Interviewer: The surface this nanobody covers is mostly beta sheet, with an exposed strand edge and a neighbouring helix. It belongs to HxsD, a His-Xaa-Ser system protein from Bartonella.

The target is: MSNRVILEFDCVVYSSTAIQKAAYRAMNFMLVHIDLNEEKIICICEPTSDADNDQFEKAIQEFKKDVLDYSLREKIRDETTPIRNLILGIAFSKTGAGSE

The starting nanobody is: QVQLQESGGGLVQAGGSLRLSCAASGHTSSIRVMGWFRQAPGKEREFVGAILLSVGETSYADSVKDRFTISRDNAKNTVYLEMNNLKPEDTAVYYCAAQKPGRDIYLSEEHFDYWGQGTQVTVSS

The two are predicted to dock like this:
């Protein structure tokens, strides 16, 4: 219950699509509740019933890495195929991810 | 260097409602999360709920979900706990808590650094 972790991601830097993909990959060890505010994407992470503390902590770190990885892949794709950005209707974020 | 002051506790009959307040003072500009905990006599302190101050997102313990609501007034550096449909098992000292700034926000008790003195809530049957 009280094992929840809250992560904030800046909407200017990260996309909700990248976060959703990362959350899906993490679902064996944690559930990610995603809420979008105009300024931030809020992720409330809680362990699955099968995850121990070490697995949960690892899942948190892997989730943060996956969010960055998916965001970078989107940026590289958008920069190499500019015509497709308008046709595919894919929402885009600016790059600028920094680790803290 | 952050001080927390609870108020609003008291005696209420089962099924009733009560609103607690927690005013924060001092170096409050970096506080990102404030939470409520409670401790019944002879029991360990337990998480009640928390609010993320920047956006108002809340998280609640299952035992109080749908009965308790946390809200904020950032201009006053104050959070509120509205308790509805109170039960005798809600009787406890209620504590307001906050965390020092950091990268990740963990909602477990050991990650809260600032604590108020507590306010007594008593629910009679």
């Amino acid at each position: 219950m009280s094992n929840r972790v809250i992560l904030e991601f800046d909407c200017v830097v990260y996309s909700s699509t990248a976060i959703q993909k990362a959350a899906y990959r993490a679902m064996n060890f944690m559930l990610v509740h995603i809420d979008l505010n105009e300024e931030k994407i809020i992720c409330i992470c809680e362990p699955t019933s099968d995850a121990d503390n070490d697995q949960f902590e690892k899942a948190i770190q892997e989730f943060k890495k996956d969010v960055l990885d998916y965001s970078l892949r989107e940026k590289i794709r958008d920069e190499t195929t500019p015509i497709r950005n308008l046709i595919l209707g894919i929402a885009f974020s600016k790059t600028g991810a920094g680790s803290e | 260097q952050v001080q927390l002051q609870e108020s609003g506790g008291g005696l209420v009959q089962a099924g009733g409602s009560l609103r607690l307040s927690c005013a924060a003072s001092g170096h409050t500009s970096s506080i990102r999360v404030m939470g409520w905990f409670r401790q019944a006599p002879g029991k360990e302190r337990e998480f009640v709920g928390a609010i993320l101050l920047s956006v108002g997102e809340t998280s609640y313990a299952d035992s109080v979900k749908d009965r308790f609501t946390i809200s904020r007034d950032n201009a006053k550096n104050t959070v509120y706990l509205e308790m509805n449909n109170l039960k005798p098992e809600d009787t406890a000292v209620y504590y307001c808590a906050a965390q020092k700034p950091g990268r990740d926000i963990y909602l477990s008790e050991e990650h809260f650094d600032y604590w108020g003195q507590g306010t007594q809530v008593t629910v009679s049957s």

Designer: Every structure and outcome here is computed, with nothing measured in a lab. Numbering runs sequentially along each chain, not by an antibody scheme.

Interviewer: Binder E57 lies against target D35, I42 and I44, S59 hydrogen-bonds to target R4, and S108 grazes target S2. Is the E57S, S59K, S108L variant predicted to bind more strongly?

Designer: No, more weakly, and it has no reliable placement. Lysine might repel target R4, but the mutations aren't separated.

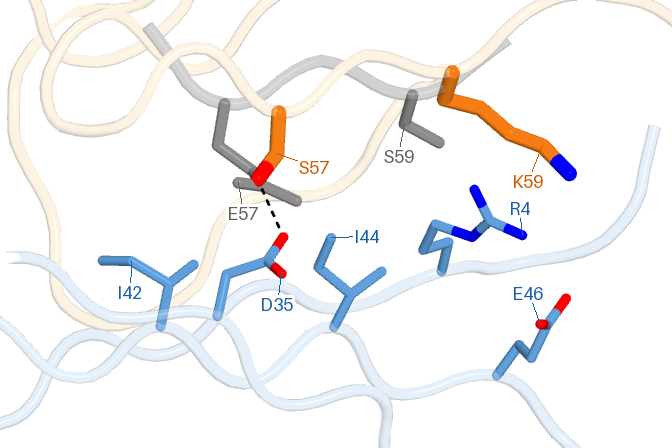
E57S and S59K near target R4, D35 and I44, with old side chains gray, new ones orange and target residues blue. These views use one predicted model apiece and draw its polar contacts as dashes; a bond that most other predictions lack is treated as absent in the text.

Interviewer: R103, in the binder's CDR3, has no steady contact. If I introduce R103L, does binding go down?

Designer: Yes, predicted binding drops and the pose becomes uncertain. The contacts don't explain why.

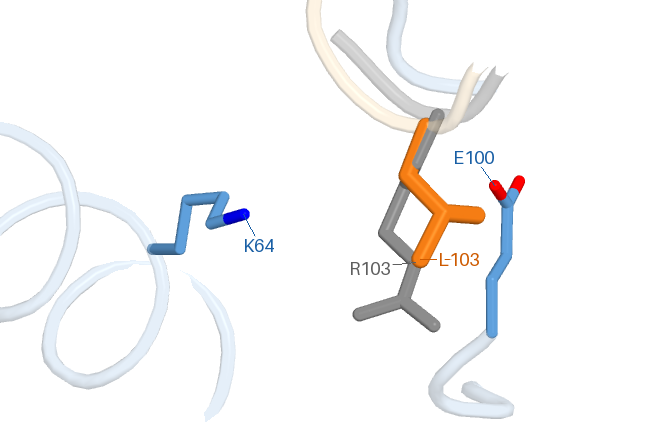
R103L overlaid on the baseline pose, near target K64 and E100.

Interviewer: Binder I105 packs against target I6, and their backbones hydrogen-bond. With I105V, E57D, R103Y and S108G, does the nanobody hold on as well?

Designer: No, less well in the prediction, with no settled pose. No single mutation can be blamed.

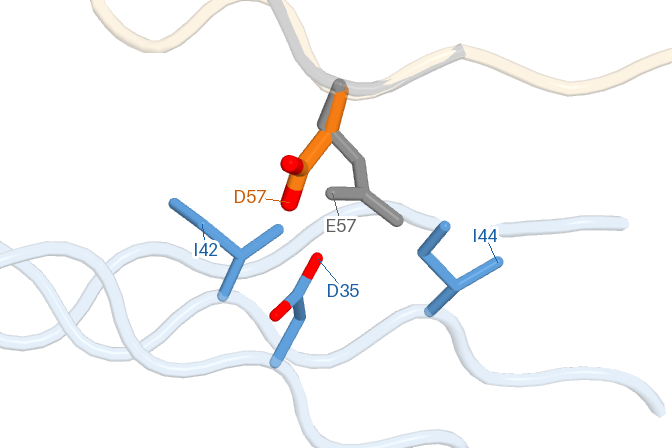
E57D overlaid on the baseline pose, near target D35, I42 and I44.

Interviewer: Binder T58 just brushes target I44. Does T58G, with E57W and I105R, weaken or strengthen the grip?

Designer: It weakens the modelled grip and leaves the placement unclear. Larger side chains or a looser backbone could contribute.

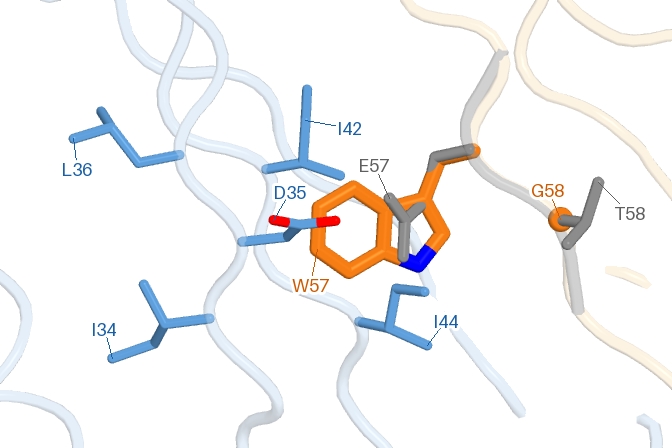
E57W and T58G overlaid on the baseline pose, near target D35 and I44.

Interviewer: Good or bad for binding: I105W alone, replacing the isoleucine on target I6?

Designer: Bad, as computed, with no dependable pose. The large ring may be hard to accommodate in this version of the loop.

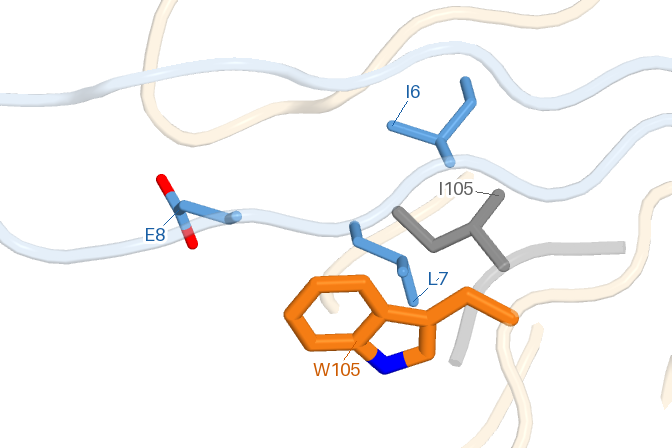
I105W beside target I6, L7 and E8.

Interviewer: Binder D104 touches target L7 and forms a salt bridge with target K64. Y106 rests on target V5 and hydrogen-bonds to the target's own E57. Do E57Q, D104Q and Y106W improve predicted binding?

Designer: No, it appears comparable, so the baseline stays. Q57 hydrogen-bonds to target D35 and Q104 to target K64. W106 adds packing against target F56 and I60 but loses tyrosine's hydrogen bond. Gains and losses may cancel.

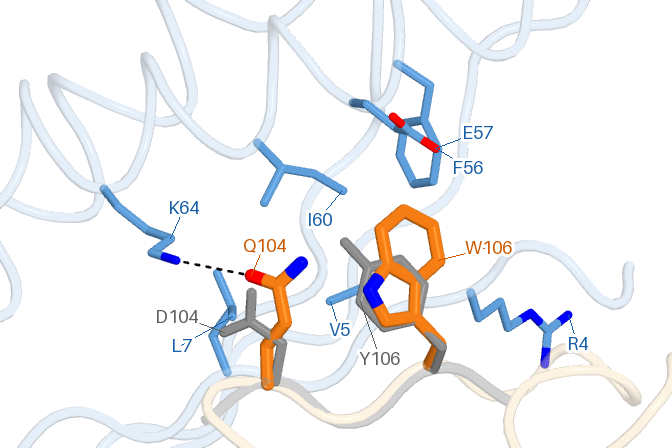
Y106W and D104Q near target V5, F56, I60 and K64.

Interviewer: If I introduce I105M over target I6, does binding go down?

Designer: No, it is predicted to hold steady. Methionine keeps the packing and backbone bond, which probably explains the tie. The baseline keeps isoleucine.

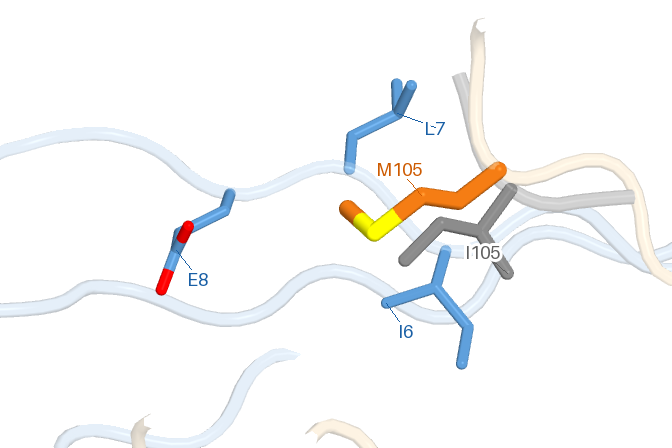
I105M beside target I6, L7 and E8.

Interviewer: Binder V55, in CDR2, touches target N37 and I42. Does V55T with I105L and Y106L hold on as well?

Designer: No, its expected hold is poorer, and no clear pose emerges. Losing tyrosine's hydrogen bond might matter, but that isn't isolated.

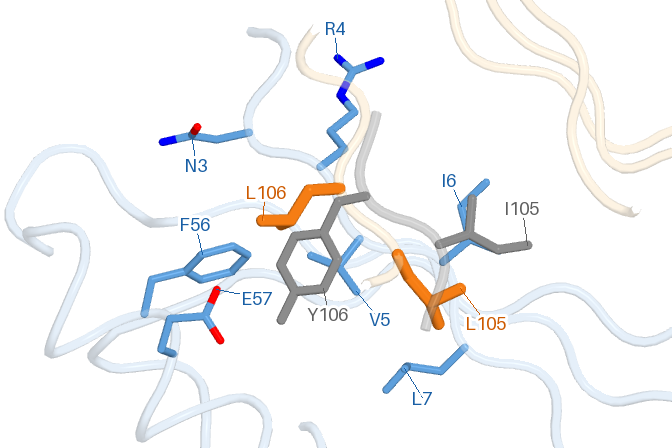
I105L and Y106L overlaid on the baseline pose, near target V5, I6 and E57.

Interviewer: Does S59T, at the serine bonded to target R4, weaken or strengthen the grip?

Designer: It strengthens the predicted grip and enters the baseline. Threonine keeps the hydrogen bond and also reaches target I44, probably through its extra methyl group.

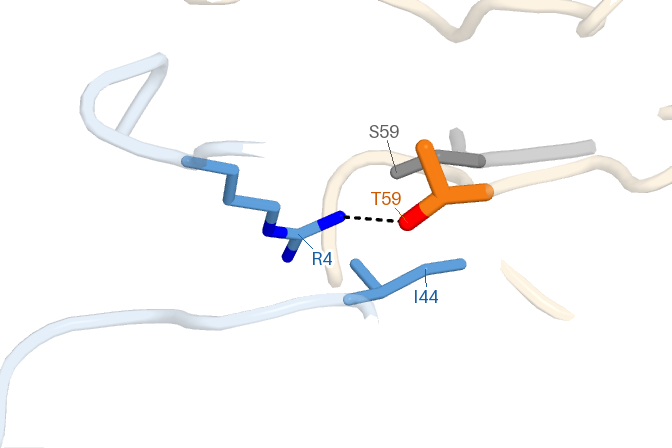
S59T with target R4 and I44.

Interviewer: Binder L52 now lies against target E8 and I42. Good or bad for binding: L52H?

Designer: Neither, by the prediction, so leucine stays. Histidine still touches target I42 and hydrogen-bonds to target E8. Burying a polar ring may offset that bond and the contacts gained elsewhere.

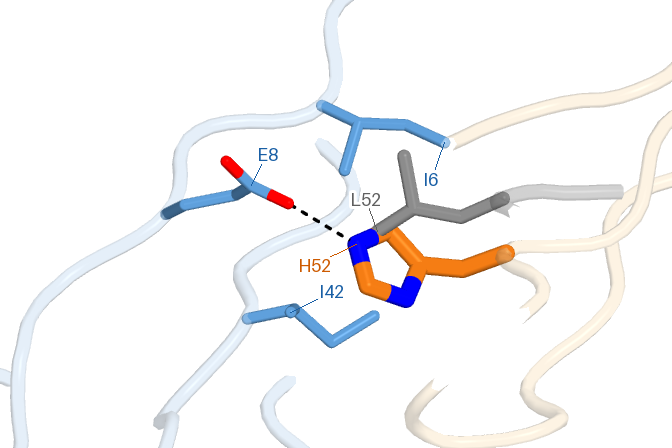
L52H near target I6, E8 and I42.

Interviewer: Binder P101 has no steady contact, D104 pairs with target K64, and I105 sits on target I6. Is the P101K, D104M, I105W variant predicted to bind more strongly?

Designer: Yes, it appears stronger and becomes the baseline. M104 trades the salt bridge for packing against target V5, L7 and K64. W105 covers target I6 and E8, and binder R103 gains a backbone bond to target E8, while K101 makes no steady contact. Since I105W alone hurts the starting design, its value probably depends on its neighbours.

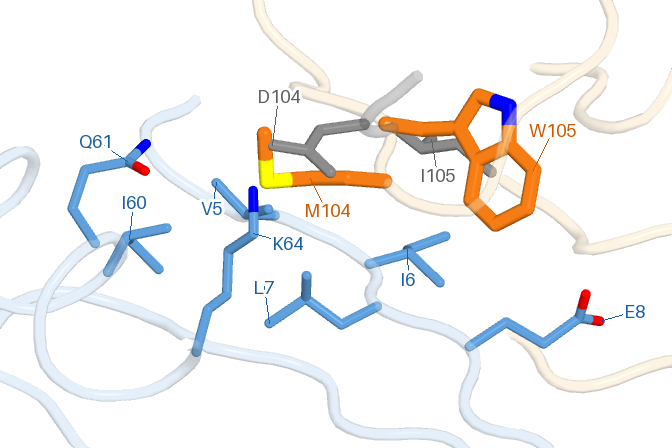
D104M and I105W near target V5, I6, L7, E8 and K64.

Interviewer: Here binder L52 rests on target I42. If I introduce L52F, does binding go down?

Designer: Yes, predicted binding drops sharply. Phenylalanine adds contact with target I6, but binder V55 loses target K40 and binder E57 loses target I42. The ring may wedge CDR2 away.

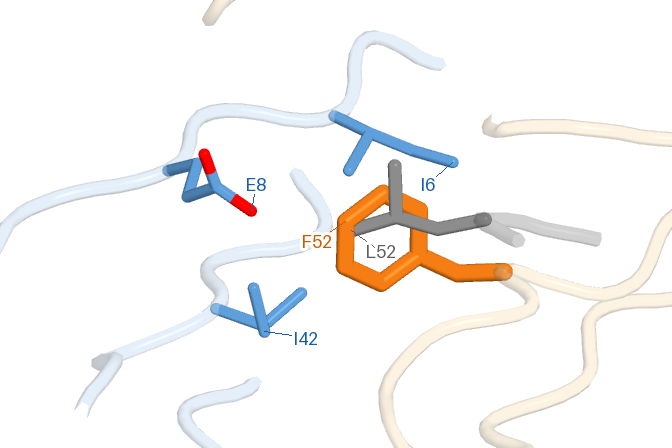
L52F near target I6, E8 and I42.

Interviewer: Binder G102 skims target E8. Does G102S with L52F, E57W and S108L hold on as well as the baseline?

Designer: No, far less well in the prediction, with no trustworthy pose. L52F could be enough, given its effect alone.

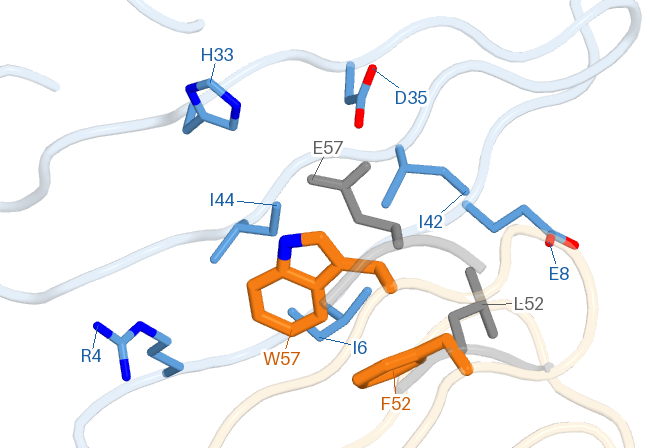
E57W and L52F near target I6, D35 and I42.

Interviewer: Binder E57 still sits beside target D35, W105 on target I6 and E8, and S108 near target S2. Do E57I, W105I and S108Q weaken or strengthen the grip?

Designer: They greatly weaken the computed grip, and the pose is unresolved. The loop may now rely on tryptophan, though the other mutations cloud that reading.

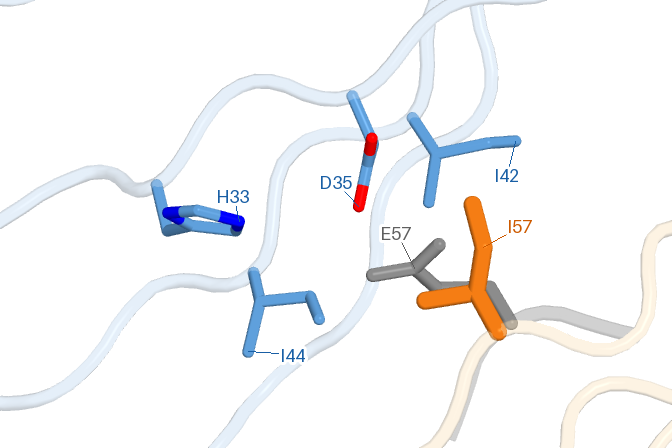
E57I near target D35, I42 and I44.

Interviewer: Good or bad for binding: L52M, at the leucine on target I42?

Designer: Bad, as modelled. Methionine keeps that contact and binder M104 gains target I60, but binder S54 loses a hydrogen bond to target E8. The longer side chain may shift CDR2.

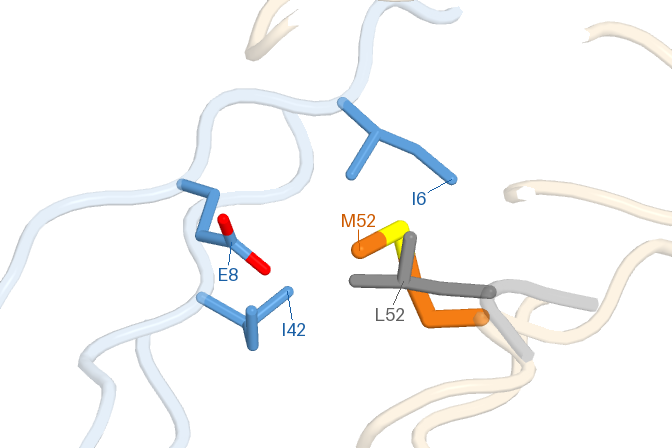
L52M near target I6, E8 and I42.

Interviewer: Binder L107 bonds to target R4 through the backbone and packs against target R4 and I6. Is L107N with E57F and Y106T predicted to bind more strongly?

Designer: No, far more weakly, with no credible placement. Stripping hydrophobic bulk from CDR3 is a plausible cause, though E57F may contribute.

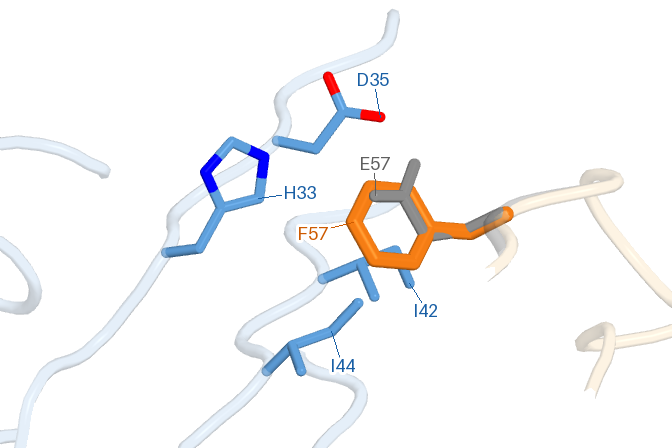
E57F overlaid on the baseline pose, near target D35, I42 and I44.

Interviewer: Binder R32, in CDR1, has no steady contact. L52, V55 and E57 all touch target I42, with V55 also against target K40 and E57 beside target D35. If I introduce R32G, L52H, V55T and E57I, does binding go down?

Designer: No, predicted binding goes up, making this the baseline. H52 hydrogen-bonds to target E8 as binder S54 lets go of it, T55 keeps valine's contacts, and G32 has no steady partner. I57 packs against target D35 and I42 without a negative charge, which may relieve repulsion. Still, V55T and E57I also occur in losing combinations, and L52H alone is neutral on an earlier baseline, so the credit goes to the set.

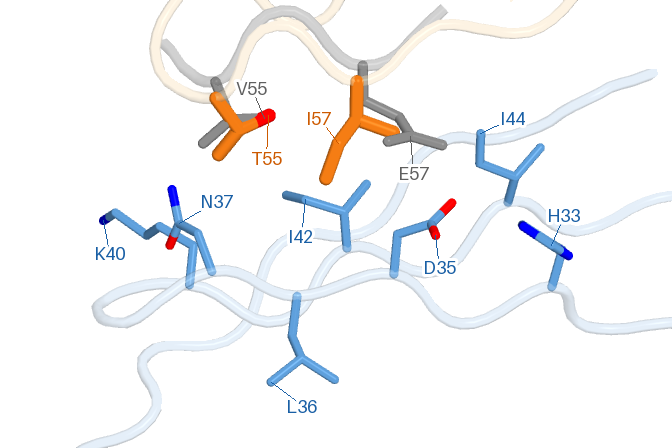
E57I and V55T near target D35, K40 and I42.

Interviewer: Which design is best overall?

Designer: That one, predicted to bind far better than the start, with a confidently modelled interface. It carries R32G, L52H, V55T, E57I, S59T, P101K, D104M and I105W.

Its sequence is: QVQLQESGGGLVQAGGSLRLSCAASGHTSSIGVMGWFRQAPGKEREFVGAIHLSTGITTYADSVKDRFTISRDNAKNTVYLEMNNLKPEDTAVYYCAAQKKGRMWYLSEEHFDYWGQGTQVTVSS

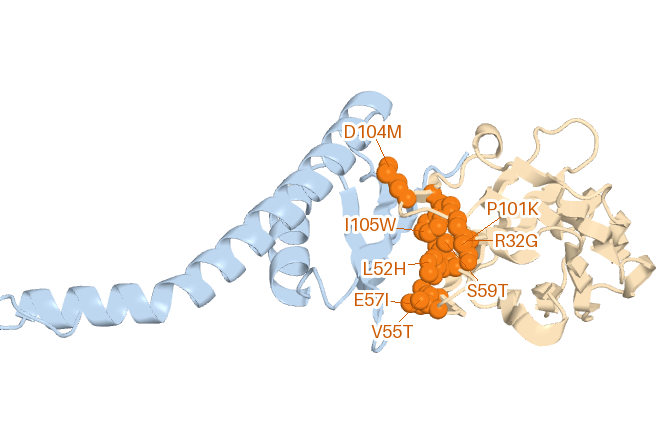
The final complex, with the target pale blue, the binder pale orange and mutated side chains as orange spheres.

Interviewer: What does this target want from a binder?

Designer: The predictions favor a CDR3 that pairs with the exposed strand, with binder R103, W105 and L107 bonding backbone to backbone with target E8, I6 and R4 respectively. Large hydrophobic side chains flank that pairing: M104 on target V5, L7 and I60, and W105 and L107 on target I6. Binder Y106 supplies a ring for target V5 and a hydrogen bond to target E57. Charges pair at the ends, binder R103 with target E8 and D10, and binder D62 with target R4.

In CDR2, they favor moderately sized, uncharged residues at 52, 55 and 57 around target I42, and threonine at 59 to serve both target R4 and I44. They disfavor phenylalanine or methionine at 52, leucine at 103, and the combinations that shrink Y106. Tryptophan at 105 is favored only alongside other mutations, so it is best carried together with them.